# Fitting a minibinder to a SirA family protein

How does a small protein cover an oily patch without stranding the polar groups around it? That is the problem posed by this site on a SirA family protein from Alphaproteobacteria. A helix displays leucines right beside positively charged lysines and arginine, while the loop leading into it exposes backbone groups that need hydrogen bonds, whether from water or from a partner.

Target sequence: MDLEKMPSDSPASPSQEMPPADVFLDARGLNCPLPVLKARKKLLGMRAGEILEVAATDPVAAIDMPHFCAESGHEFLGKRQDGPVTYFRIARGAVRQTEDEGKEEKA

The starting design is a helical minibinder of 69 residues: SSPEERDFAAFAEFFVDFALENLGGEFDAALYSEAVLREAYREWRRRGITTVRGFIRFVKEFVRRHRAQ

Modelled complex:
Amino acid sequence: MDLEKMPSDSPASPSQEMPPADVFLDARGLNCPLPVLKARKKLLGMRAGEILEVAATDPVAAIDMPHFCAESGHEFLGKRQDGPVTYFRIARGAVRQTEDEGKEEKA
Amino acid sequence: SSPEERDFAAFAEFFVDFALENLGGEFDAALYSEAVLREAYREWRRRGITTVRGFIRFVKEFVRRHRAQ
């Protein structure tokens, strides 16, 4: 039987709305732009499709994090607020080929 | 460690990483003792910089100013 040590009768349904994070980054108390910079660094070391959760308390992060994902090709999955803490979920981008492919015209 | 120490450690890491990657010969890491990095950190905090572009500009300006001394 499935013995991933956890009961598989807890079907993926409870986690389908938001898969569990593969990596957690505690950026609480850090002033922007440091949470975004740490997230960028963390994501570069992750595999495509892996999920990063970031905890941040600087309210500017809620504006900057989605913008960073769009510019970097990572997928912004959403955020939730828990008191003063905002939790972001970001999927490591699969491949950013299109932007690198465009570099040829500048030659 | 304290929240401020965590903030400083993160700042210093990105300061040095950015300078090594992008400022090459303008940046001599041997001249950036902890005391110099703490001076940079205090100035960064005082200026209220909140953006990545602002951080980048700050690092460039600080390195170039520090080298001129």

All structures and outcomes here are computed, so any change in binding is a prediction rather than a measurement. Each step makes one substitution in the current lead, the best design up to that point, and is judged against it.

## 1. What happens when leucine replaces phenylalanine 14?

With F14L, the modelled interface improves. F14, in the binder's first helix, rests against target L37, K38 and K41. Leucine keeps the first two contacts and trades K41 for target L34. Its smaller, nonaromatic side chain may settle more comfortably between the target's leucines. This variant becomes the current lead.

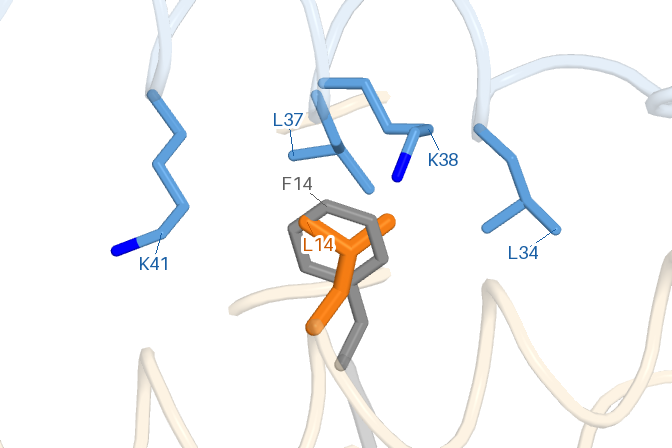
F14L beside target L34, L37, K38 and K41, with the old side chain gray, the new one orange and target residues blue. Only one of the repeated predictions is pictured each time, with dashes for its possible hydrogen bonds; the description keeps to bonds found in a majority of the models.

## 2. How does methionine fare at position 50?

T50M leaves the modelled interface essentially unchanged. From a binder loop, threonine only grazes target C32, P33 and D64, and the longer, more hydrophobic methionine does no more. T50 stays.

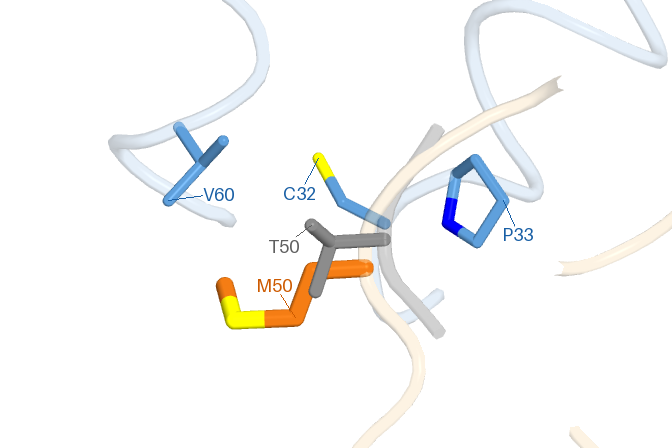
T50M near target C32, P33 and V60.

## 3. Acid or amide at position 7?

D7N improves the modelled interface. In the binder's first helix, aspartate hydrogen-bonds to target N31, including its backbone. Asparagine bonds to the backbones of both target G29 and N31 and lies against L30 and L34, although binder L14 loses its L34 contact.

An amide can donate hydrogen bonds as well as accept them, which probably suits this stretch of exposed backbone. D7N is carried forward with F14L.

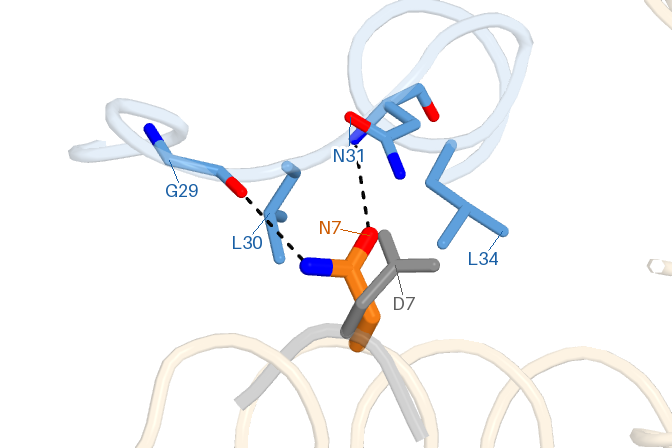
D7N with target G29, L30, N31 and L34.

## 4. Does the charge at position 53 matter?

After R53N, the modelled interface is much as before. Neither arginine nor asparagine makes a lasting target contact from this spot in the binder's third helix, so the charge appears to contribute little. The current lead retains R53.

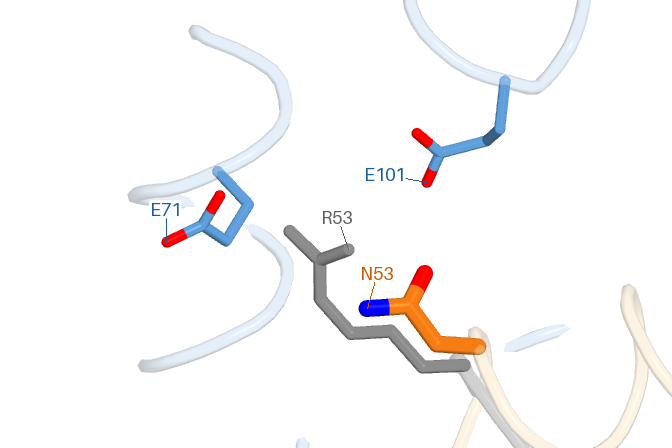
R53N shown with target E71 and E101.

## 5. What does threonine do in place of arginine 6?

R6T makes no appreciable difference to the modelled interface. Arginine, early in the binder's first helix, hydrogen-bonds to the backbone of target R28, whereas threonine merely brushes target L30. That bond seems dispensable, but with nothing gained, R6 remains.

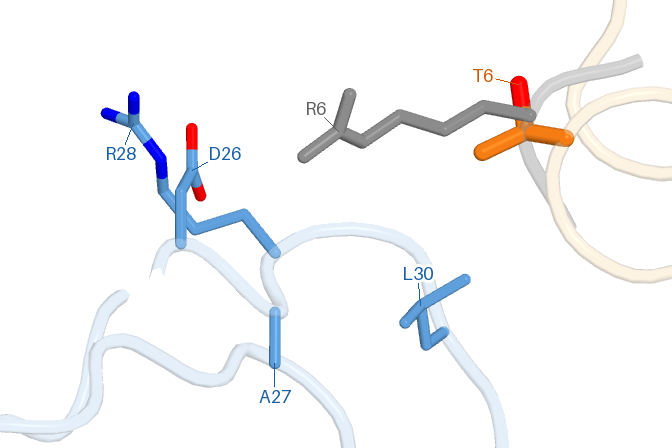
R6T alongside target D26, A27, R28 and L30.

## 6. How does aspartate compare with leucine 14?

The modelled interface deteriorates with L14D. Like leucine, aspartate touches target L37 and K38. It also forms a salt bridge with K38, and the backbone of binder A10 gains a hydrogen bond to that lysine.

These additions may not repay the cost of drawing a carboxylate out of water and placing it beside a hydrophobic surface. L14 is kept.

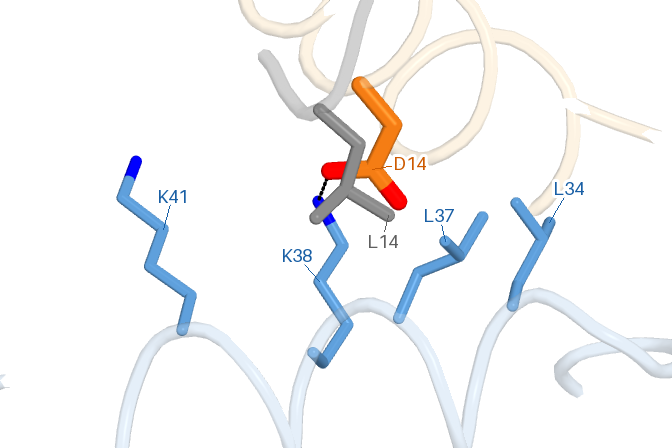
L14D facing target L34, L37, K38 and K41.

## 7. What follows from proline at position 10?

A10P causes the modelled interface to deteriorate. Both residues sit against target L30, but farther along the binder's first helix, E13 loses its salt bridge to target K38 and D17 no longer packs against target K41. Proline lacks the backbone NH that a helix relies on, so a local distortion may be shifting those residues. Alanine stays.

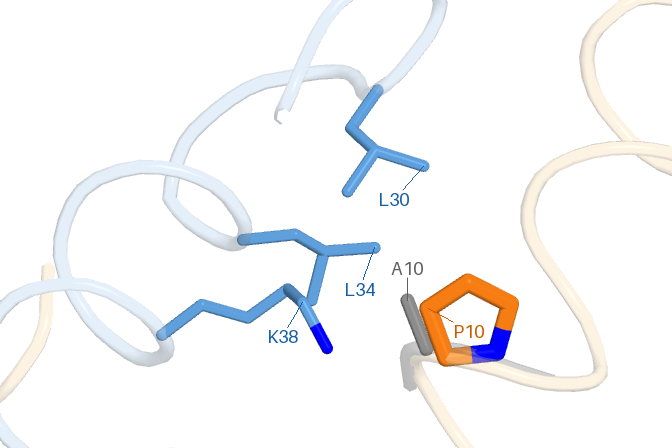
A10P with target L30, L34 and K38.

## 8. And tryptophan at position 6?

The modelled interface holds steady under R6W. Tryptophan preserves the hydrogen bond to the backbone of target R28 and adds packing against target G29 and L30, without predicted benefit. Since arginine, threonine and tryptophan fare alike, this position looks permissive. The current lead is unchanged.

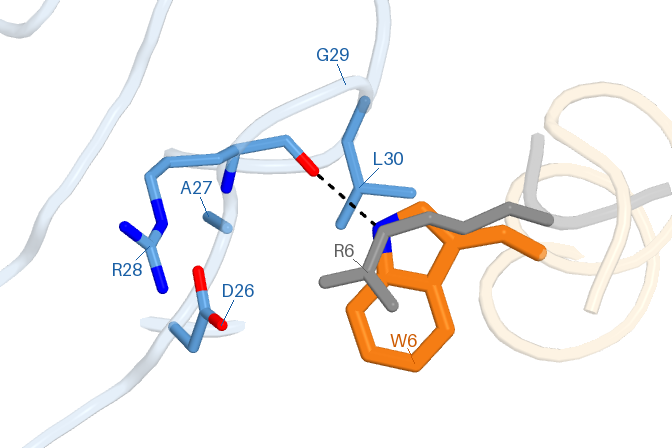
R6W beside target D26, A27, R28, G29 and L30.

## 9. Leucine or isoleucine at position 14?

With L14I, the modelled interface deteriorates. Both isomers touch target L37 and K38, so the contacts do not explain the difference. Isoleucine branches closer to the backbone, which could make it a less comfortable fit in this helix. Leucine remains.

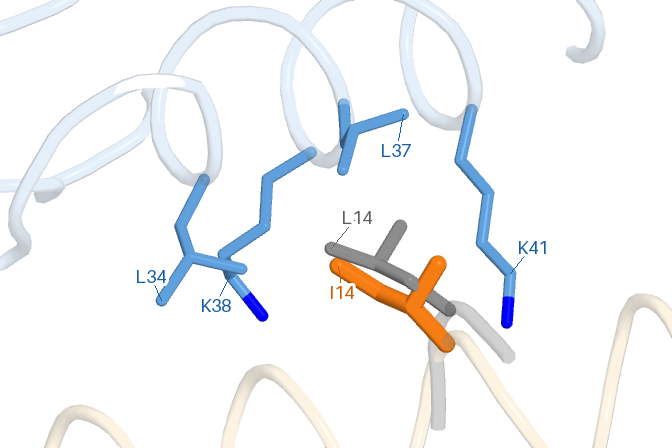
L14I against target L34, L37, K38 and K41.

## 10. What if phenylalanine 55 becomes lysine?

F55K makes the modelled interface deteriorate sharply. Phenylalanine reaches from the binder's third helix to target L37. The lysine variant cannot be placed reliably on the target, so its contacts are unknown. Exchanging an aromatic ring for a charge plausibly disrupts hydrophobic packing, at the interface or within the binder. F55 is retained.

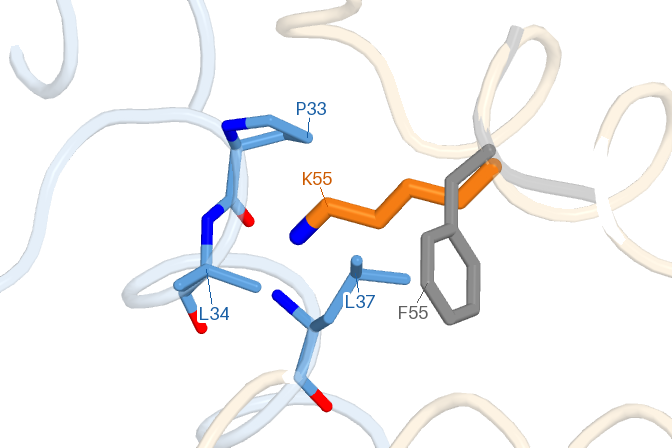
F55K laid onto the earlier design's pose, with target P33, L34 and L37.

## 11. How does position 14 respond to proline?

A large deterioration of the modelled interface follows L14P. Leucine's contacts with target L37 and K38 disappear, proline makes no consistent ones of its own, and binder D17 stops packing against target K41. The substitution probably both empties a packing site and disturbs the first helix. It is not carried forward.

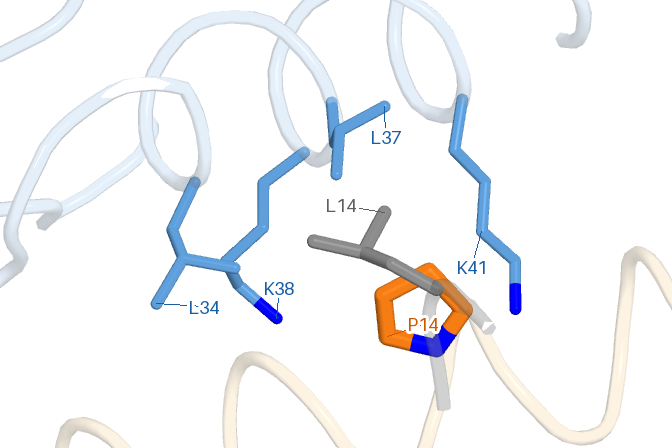
L14P shown with target L34, L37, K38 and K41.

## 12. What comes of leucine at position 18?

The modelled interface improves with F18L. Phenylalanine at this point in the binder's first helix has no persistent contact with the target, but leucine meets target L37. Binder L14 also regains target L34, and binder F55 adds target P33 and L34, while binder D17 gives up its packing against target K41.

Removing the bulky ring may let the neighbouring hydrophobic side chains seat more closely. F18L joins F14L and D7N in the current lead.

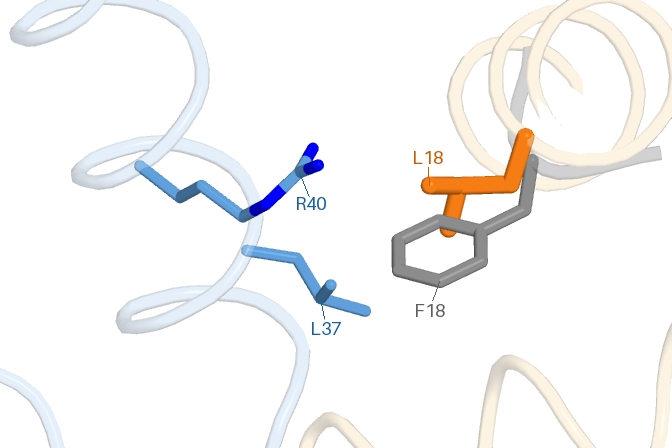
F18L near target L37 and R40.

## 13. How does aspartate 14 behave alongside leucine 18?

This time L14D leaves the modelled interface about level. Aspartate maintains leucine's contacts with target L34, L37 and K38 and adds a salt bridge to K38. Binder R6 gains a salt bridge to target D26, while binder N7 exchanges its target G29 and L30 contacts for further ones with N31.

The contrast with step 6 suggests that L18 makes the interface less dependent on a hydrophobic residue at 14. The current lead still keeps L14.

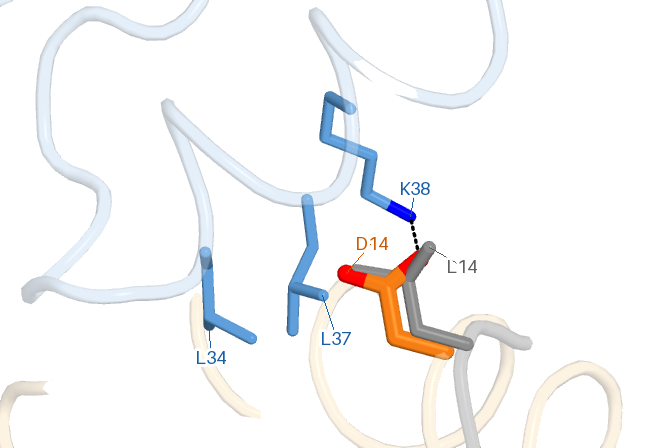
L14D with target L34, L37 and K38.

## 14. What changes when tyrosine replaces glutamate 21?

Under E21Y, the modelled interface deteriorates. Glutamate, in the binder's first helix, forms a salt bridge with target R40, whereas tyrosine only skims target K103. Binder L14 and F55 also lose target L34, and binder L18 loses target L37. The charge pair may help hold that hydrophobic cluster in place. E21 stays.

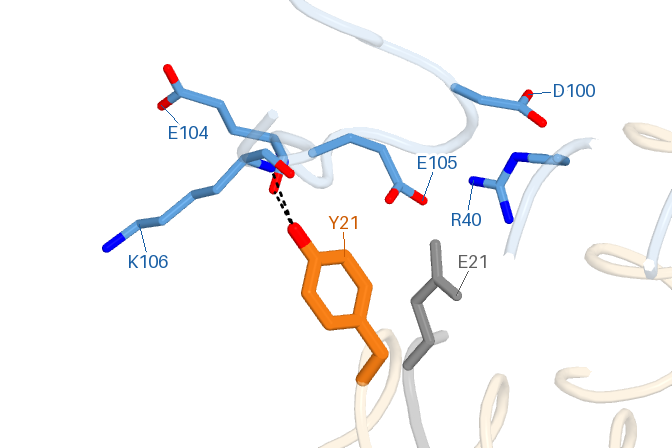
E21Y shown with target R40, D100, E104, E105 and K106.

## 15. Asparagine or histidine at position 7?

N7H has little net effect on the modelled interface. Histidine keeps the backbone hydrogen bond to target N31 and the contact with L30, dropping the bond to G29 while packing against N31. Its compact polar ring seems an adequate stand-in for the amide, but N7 is retained.

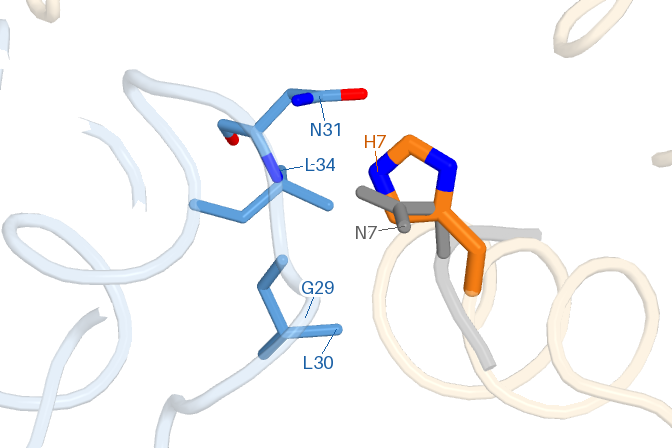
N7H beside target G29, L30, N31 and L34.

## 16. How does glutamine fare at position 14?

With L14Q, the modelled interface is roughly the same. Of leucine's contacts with target L34, L37 and K38, glutamine keeps only L37. As in step 13, position 14 appears to tolerate a polar residue when binder L18 is present. The current lead stands.

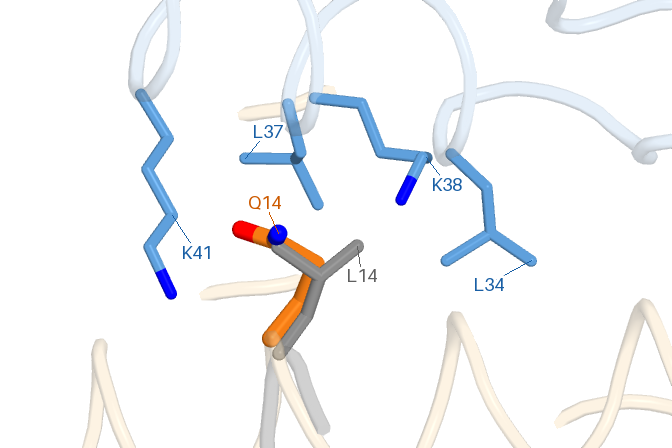
L14Q facing target L34, L37, K38 and K41.

## 17. What does tryptophan do at position 7?

The modelled interface deteriorates greatly with N7W. Tryptophan still hydrogen-bonds to the backbone of target G29 and lies against L30 and N31, but the backbone bond to N31 is gone. Elsewhere, binder W44 loses target P33 and binder D17 gains packing against target K41.

Aspartate, asparagine and histidine all make that N31 bond, so its loss, perhaps forced by the large ring, is a plausible cause. N7 stays.

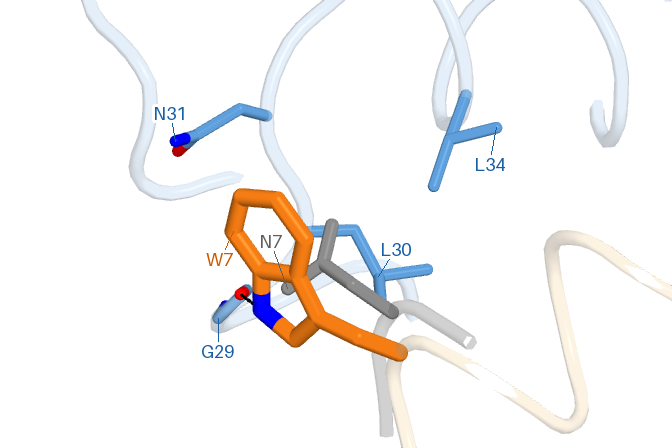
N7W with target G29, L30, N31 and L34.

## What does this target want from a binder?

The best design overall comes from step 12 and combines D7N/F14L/F18L. Its interface is confidently predicted, and it ranks far above the start.

Final sequence: SSPEERNFAAFAELFVDLALENLGGEFDAALYSEAVLREAYREWRRRGITTVRGFIRFVKEFVRRHRAQ

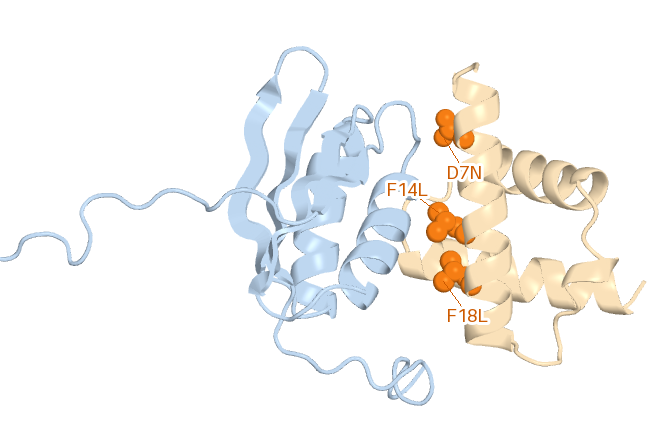
The whole final complex, with the target pale blue, the binder pale orange and side chains that differ from the start as orange spheres.

The predictions favor a hydrophobic centre over target P33, L34, V36 and L37, supplied by binder F11, L14, L18, W44, V52 and F55. Fit seems to count for more than bulk: leucine is preferred to phenylalanine at 14 and 18, and to isoleucine at 14. With L18 present, aspartate or glutamine at 14 does about as well.

At the target's loop, they favor a compact polar residue at binder position 7, asparagine or histidine, able to donate a hydrogen bond and reach the backbone of target N31. Around the edge, binder E13, D17 and E21 pair with target K38, R40 and K41, although only E21 is tested by substitution. Binder positions 6, 50 and 53 are indifferent to the changes tried.

The predictions argue against proline at binder positions 10 or 14, lysine in place of F55, tryptophan at 7, and giving up the acid at 21 for tyrosine.